Side-chain changes in a minibinder against a CinA C-terminal domain-containing protein

The target, a CinA C-terminal domain-containing protein from unclassified Deltaproteobacteria, possibly one domain of it: MRIEEKLVRLLKQKRKTLSLAESCTGGWVAKRLTDIPGASLVFQVGVVTYSAKAKQKILKIPAQTLKRYGEVSEQTAFLMAKGAQKISKTDYAASITGIAGPTGGTKAKPIGTVCFALLSKNRHHIKKVVFHGNRTQIRSQSATTVLELLYRWIKE

The starting binder, 80 residues long: MKKMTREELEELLRELIEEMEDQAEFWAIKLEQAKENGESEDAKREIKKEGKENMAEIAKDIMEIAAELKLADRDDDDRD

Backbone model:
């Protein structure tokens, strides 16, 4: 069974809802969720904030905060997930922001650096991973990883 | 040496206060995760240190903007 199907079934069983804030994945996580029939019962909103300005306007992340932490950081992932949760009032929210390449990496944040945040009313989980591969592989691994993180985190 | 209007200073101050609140929550989460994952005392100490340094940077910016606002408020009063 595909991980997105497991997650949709789990959310349906628990009668819980999810929202997403994506950046580097470009809507790929939302696409995989909505591939599953009945996803609309649990998936409420996904936003793709593909620029600093979009993060500010849509997710209400202050400009000064983005200047301090950058668009790719655990801090920014946390604030993206909070913004998605505020928009939709879902039980769970998750965010993905990262450097898919082929450019944009630094020593401190190499290509493949992706940050995730998972939020609920009472629990939070923040994670940074450095994936390997080309642009498509990094984006694909990011989408799978957030879905797996959500499934395990919500199941426990 | 910031050439900002009073309204721009007020907005920045609100953003900085919000940042301080958000980062306090972020650092509490990071420490709790480290405890749950069984990370070393050195790792937990490093998280606390990073959080304190981050909060100090934000507090410094807040104090600077608050001082700029006091100057802007005096200018408005002088125009009455």

The site comprised target helix residues A63, Q64, T65, R68, Y69, E74, Q75, F78, L79 and K82, strand residues H124, H125 and I126, and loop residues K60 and P62. Binder helix 1 ran from target P62 and Q64 across F78 to the strand, while helix 2 met target R68 and Y69. All structures and effects on binding were computed, and none was tested experimentally. Each trial was made on the baseline, the best design up to that point.

In trial 1, the predicted affinity with L12->Y/E19->T/D61->W was severely compromised. In helix 1, binder E19 had formed a salt bridge with target R68 and a hydrogen bond with Y69; the shorter T19 made neither and only grazed P62, Q64 and T65. In helix 2, W61 lay against target R68 but could not reproduce the salt bridge of D61. Binder Y12 touched target Q64, as the leucine had. Removing two acidic partners of one arginine may have been costly, although no change was tested alone.

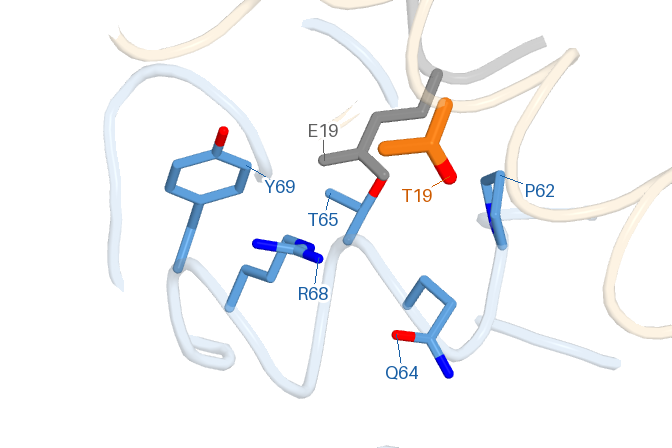
Binder E19->T near target P62, Q64, T65, R68 and Y69, with the old side chain gray, the new one orange and target residues blue. These views use one predicted model apiece and draw its polar contacts as dashes; the text goes by what most predictions agree on, which may be fewer bonds.

In trial 2, E19->W/F26->L/K30->N left the modeled hold on the target far looser than that of the baseline. No reliable bound arrangement emerged. Binder F26, in helix 1, had rested against target E74, Q75, F78 and I126, and K30 had paired with E74. Leucine offers less surface than an aromatic ring, asparagine has no charge, and tryptophan is much bulkier than glutamate, so any of the three could have contributed.

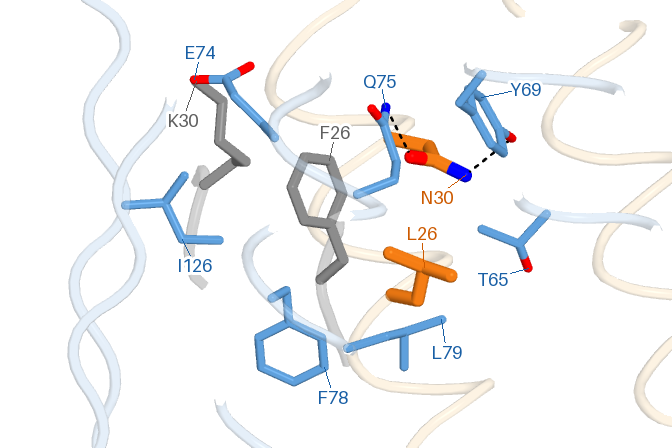
Binder F26->L/K30->N with target Y69, E74, Q75, F78, L79 and I126.

In trial 3, swapping in L12->K/D61->N gave a weaker predicted binder. Binder K12 lost the contact that leucine had made with target Q64, and N61 only brushed target R68. Asparagine keeps roughly the shape of aspartate without its charge, so the missing salt bridge was a plausible cause, though the two changes were not separated.

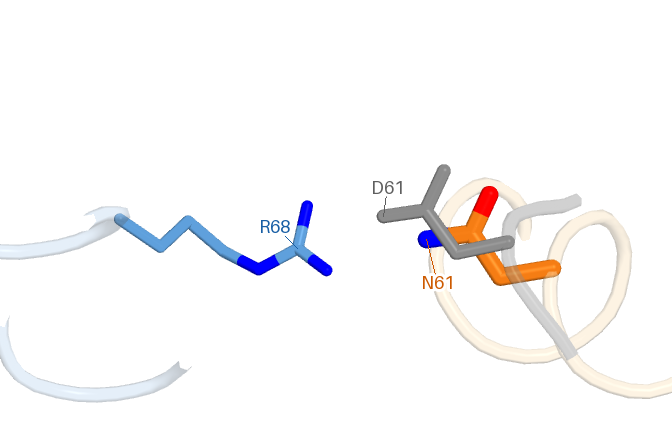
Binder D61->N beside target R68.

In trial 4, the computed binding outcome for E15->D/L16->F was essentially a wash. Both positions lay in helix 1. Binder D15 still touched target P62 despite being one methylene shorter, and F16 took over the contact of leucine with target Q64. The larger ring found no additional partner, and the starting design remained the baseline.

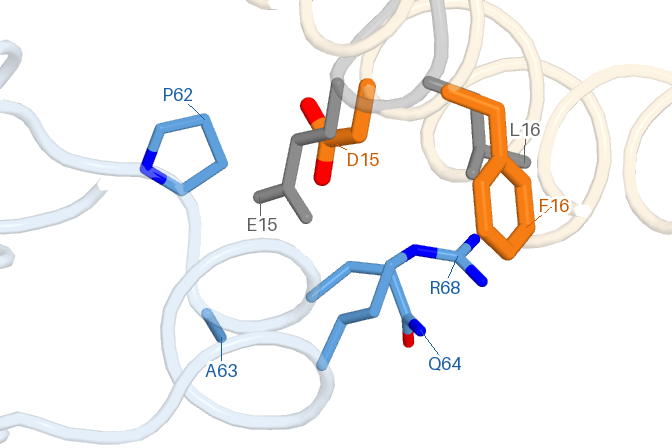
Binder E15->D/L16->F with target P62, A63, Q64 and R68.

In trial 5, the predicted affinity with E15->D/E36->R was about unaltered. Binder D15 again kept the contact with target P62. Farther along helix 1, E36 had lacked a steady partner, whereas R36 formed a salt bridge with target E156 but also approached the positive R123. Attraction and repulsion may have canceled, and neither change was kept.

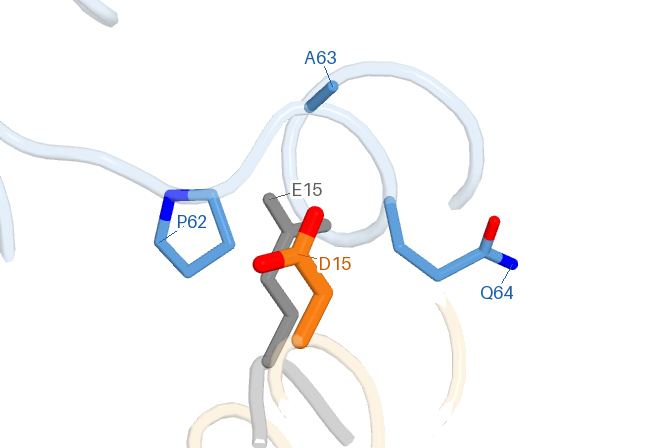
Binder E15->D near target P62, A63 and Q64.

In trial 6, L16->F/E19->V/Q23->A left the modeled hold tighter, and all three changes entered the baseline. Binder V19 gave up the bonds of glutamate to target R68 and Y69 and instead settled against P62 and Q64. Binder A23 only skimmed target Y69, where glutamine had contacted both Y69 and Q75, and F16 stayed on Q64. Elsewhere, binder E15 gained a contact with target Q64 and a hydrogen bond to the A63 backbone, and binder I58 met target R68.

Smaller side chains at 19 and 23 may have let the helices seat more closely, with nonpolar valine suiting the proline ring. The individual contributions were unresolved, but the salt bridge from position 19 was evidently dispensable in this combination.

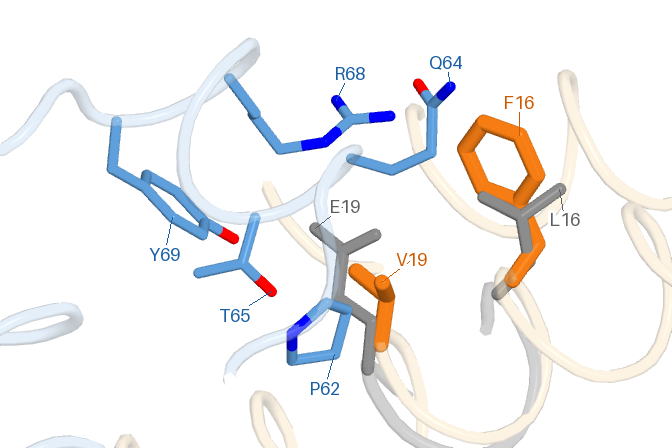
Binder E19->V/L16->F with target P62, Q64, T65, R68 and Y69.

In trial 7, swapping in V19->F/I29->L/Q33->M produced a much weaker predicted binder. Binder F19 reached target Q64, T65, R68 and Y69 but left P62. Binder E15 also lost P62 and a hydrogen bond to the Q64 backbone, and L12 lost Q64, suggesting that the ring displaced this end of helix 1. At the other end, binder L29 kept target F78 and H124 but lost I126. Binder M33 touched target H125 and I126 but lacked the amide with which glutamine had bonded to the I126 backbone.

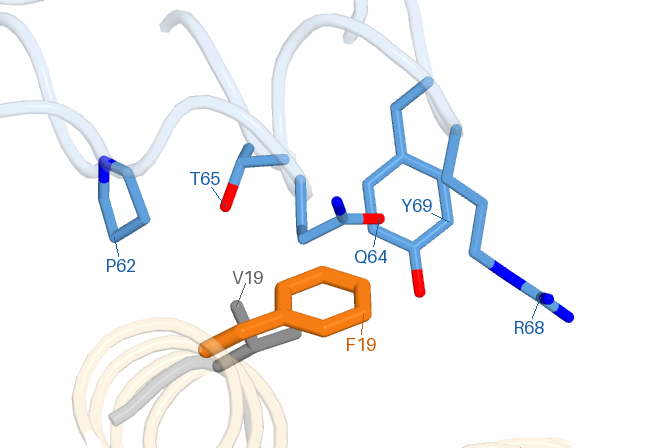
Binder V19->F with target P62, Q64, T65, R68 and Y69.

In trial 8, the computed binding outcome for F26->Q/Q33->D was a large loss. The binder adopted a different pose, in which neither new residue held a steady contact. Polar glutamine was probably a poor substitute for the ring that had lain against target F78 and I126. Aspartate at binder position 33 was shorter than glutamine and lacked its hydrogen-bond donor, which may have cost the link to the target strand.

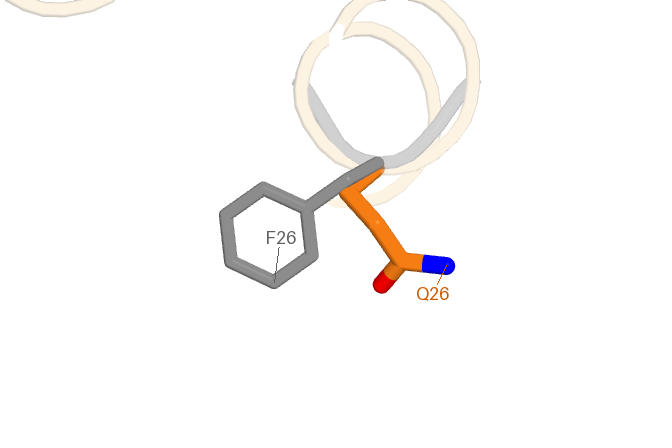
Binder F26->Q, with the old binder laid onto the new pose and no target residue close enough to be drawn.

In trial 9, the predicted affinity with N37->E/N54->D was improved, and both changes joined the baseline. In helix 2, binder D54 retained the contact and hydrogen bond that asparagine had made with target Y69. It added a salt bridge and a backbone hydrogen bond with target R68. Binder E37 made only a glancing contact with target H125, where asparagine had made no steady one. A negative charge of unchanged size beside the arginine was the likelier source of the gain, although it was not isolated.

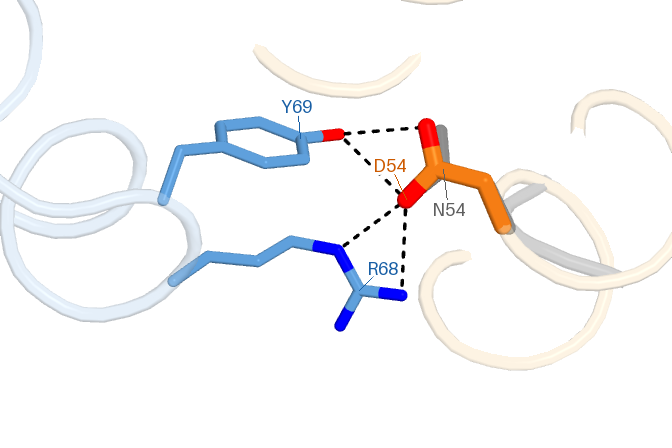
Binder N54->D with target R68 and Y69.

In trial 10, D22->N/M55->L left the modeled hold about as it was, and the baseline stood. Binder N22, in helix 1, stayed against target L79 but lost the salt bridge to K82. That lysine had a second acidic partner in binder E25, which may explain the tolerance. Neither methionine nor leucine at binder position 55 steadily touched the target.

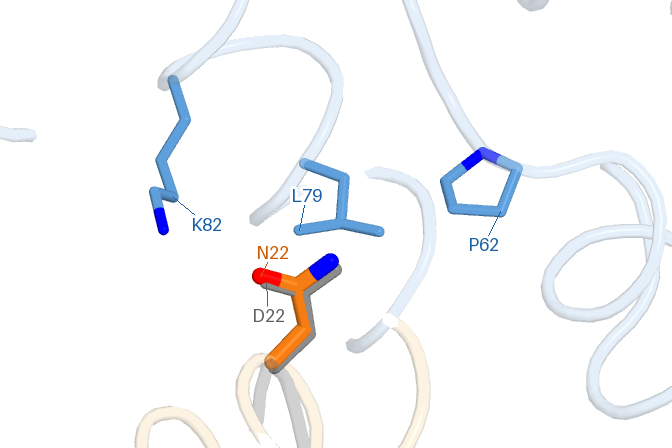
Binder D22->N near target P62, L79 and K82.

In trial 11, swapping in F16->V/F26->N made the binder a far weaker one in the prediction. No dependable pose was found, so the new contacts could not be assessed. The changes removed one ring from target Q64 and another from the patch formed by E74, Q75, F78 and I126. Small, polar asparagine would cover that patch poorly, consistent with the earlier losses involving binder F26.

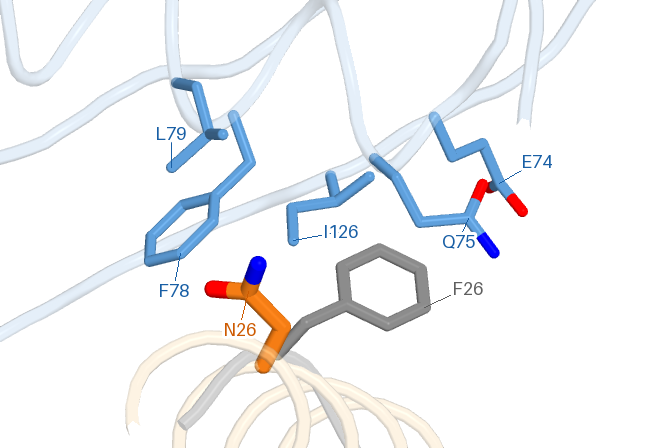
Binder F26->N, laid onto the earlier design's pose, with target E74, Q75, F78, L79 and I126.

In trial 12, the computed binding outcome for F26->T/Q33->Y/D54->E was a heavy loss. The model again failed to place the binder with confidence. Threonine removed the ring at binder position 26, tyrosine replaced the amide that had bonded to the target I126 backbone, and glutamate lengthened the acid beside target R68 and Y69. Loss of F26 was common to every trial without a reliable pose, so this result said little about the other two changes.

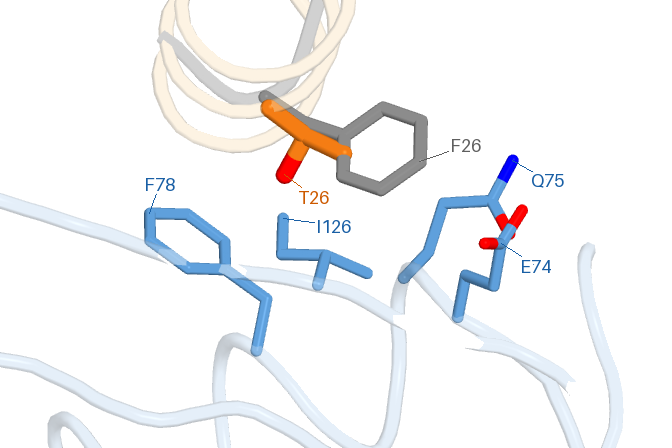
Binder F26->T, laid onto the earlier design's pose, with target E74, Q75, F78 and I126.

In trial 13, the predicted affinity with R45->E/I65->T was essentially unaltered. Both binder positions lay in helix 2 and had no steady target contact before or after, which probably explained why a charge reversal and a more polar side chain mattered so little. Binder E15 picked up a contact with target A63, but the baseline was retained.

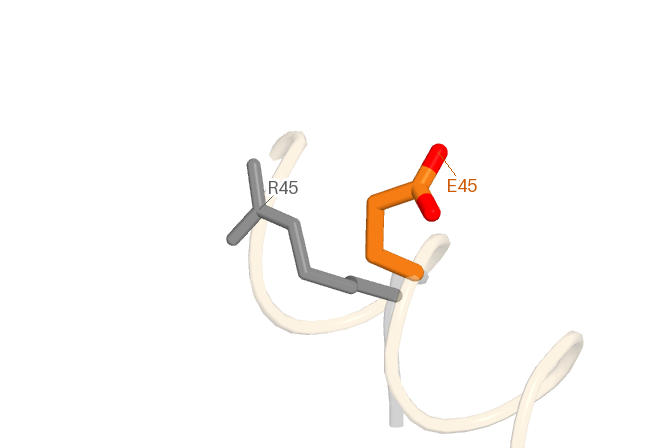
Binder R45->E, with no target residue close enough to be drawn.

In trial 14, L12->N/E25->D left the modeled hold much as it had been, and neither change was adopted. Binder D25, though shorter, preserved both the contact with target F78 and the salt bridge with K82. Binder N12 lost target Q64 at no evident cost. This suggested that position 12 was peripheral and pointed to D61->N as the likelier cause of the loss in trial 3.

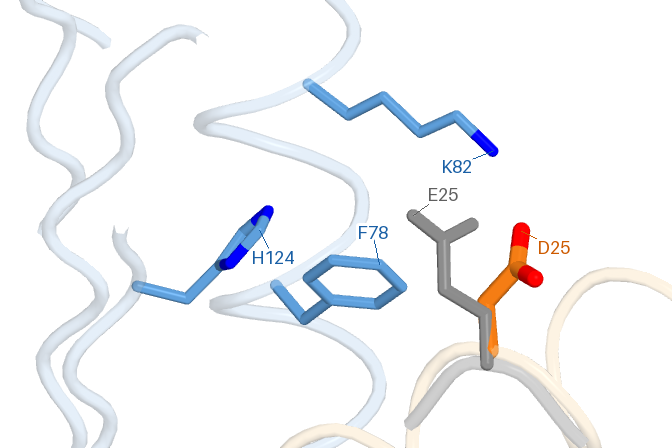
Binder E25->D with target F78, K82 and H124.

In trial 15, swapping in F16->H/E57->R/I58->V gave a predicted binder about as good as the baseline, which stayed in place. Binder H16 remained on target Q64 and V58 on R68. Binder R57, now of like charge, scarcely touched target R68, with which glutamate had formed a salt bridge. Binder D54 also lost its salt bridge and backbone hydrogen bond to R68, and V19 lost target P62. The contacts did not explain the neutral outcome, which cautioned against treating the salt bridges from 54 and 57 as essential.

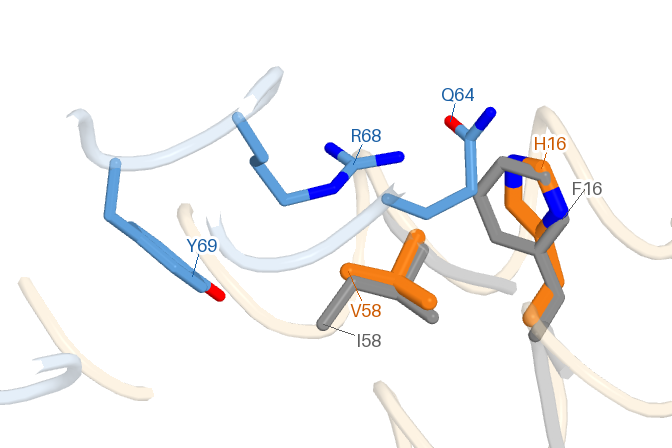
Binder I58->V/F16->H with target Q64, R68 and Y69.

In trial 16, the computed binding outcome for L12->M/V19->Y/A23->V was a large loss. Binder Y19 touched target Q64 and T65 but not P62, V23 pressed on target Y69, and M12 had no steady partner. Binder E15 lost target P62 and its hydrogen bonds to the A63 and Q64 backbone. As in trial 7, an aromatic residue at 19 accompanied a loss of E15 contacts, suggesting that added bulk at 19, and perhaps 23, held helix 1 away from the target.

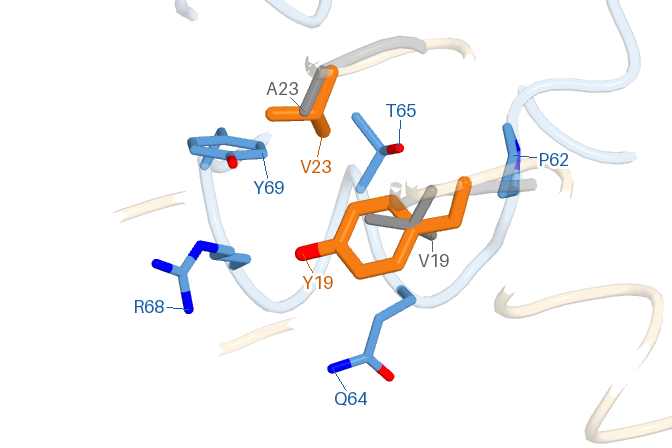
Binder V19->Y/A23->V with target P62, Q64, T65, R68 and Y69.

In trial 17, the predicted affinity with F16->Y/D54->F was severely compromised. Binder Y16 added a hydrogen bond to target Q64, while L12 lost its contact there. Binder F54 lay against target R68 and Y69 but made none of the polar bonds of aspartate. The R68 bonds had been lost harmlessly in trial 15, so the missing hydrogen bond to Y69 or the bulk of the ring seemed a better explanation, although Y16 could not be excluded.

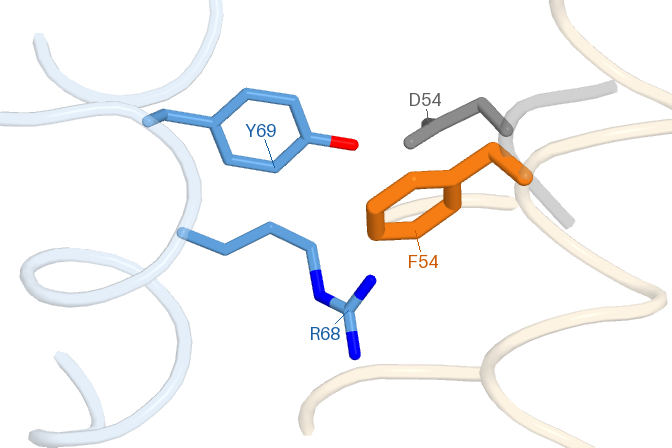
Binder D54->F with target R68 and Y69.

The best design overall came from trial 9 and carried L16->F/E19->V/Q23->A/N37->E/N54->D. It was predicted to bind better than the starting design, with a confidently modeled interface.

Its sequence: MKKMTREELEELLREFIEVMEDAAEFWAIKLEQAKEEGESEDAKREIKKEGKEDMAEIAKDIMEIAAELKLADRDDDDRD

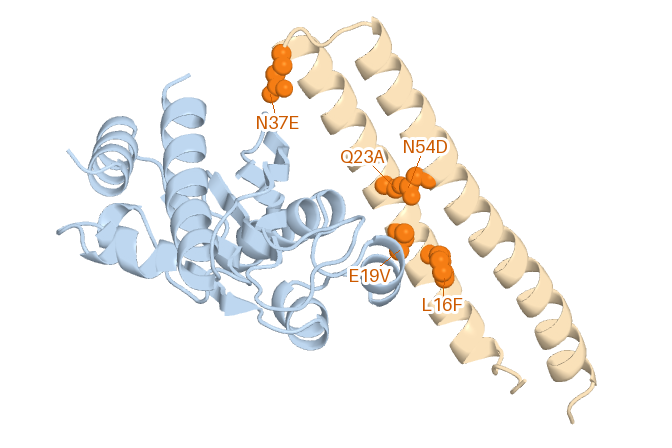
The whole final complex, with the target pale blue, the binder pale orange and the side chains that differ from the start as orange spheres.

Taken together, the predictions favored a nonpolar center with binder F26 and I29 against target F78 and I126, flanked by K30 paired with target E74 and Q33 bonded to the I126 backbone. Every variant that replaced F26 or Q33 fared much worse, though always alongside other changes. Near target P62, Q64 and Y69, the predictions favored compact valine at binder position 19 and alanine at 23, with E15 reaching the target backbone. In helix 2 they favored a small hydrogen-bonding residue at 54, preferably aspartate, and retention of D61 near target R68.

Binder positions 12, 16, 22, 25, 57 and 58 tolerated at least some substitution, and changes away from the interface brought no predicted benefit. The modeled results argued against aromatic bulk at 19 or 54, smaller or polar replacements for F26, and loss of the amide at 33 or the negative charge at 61.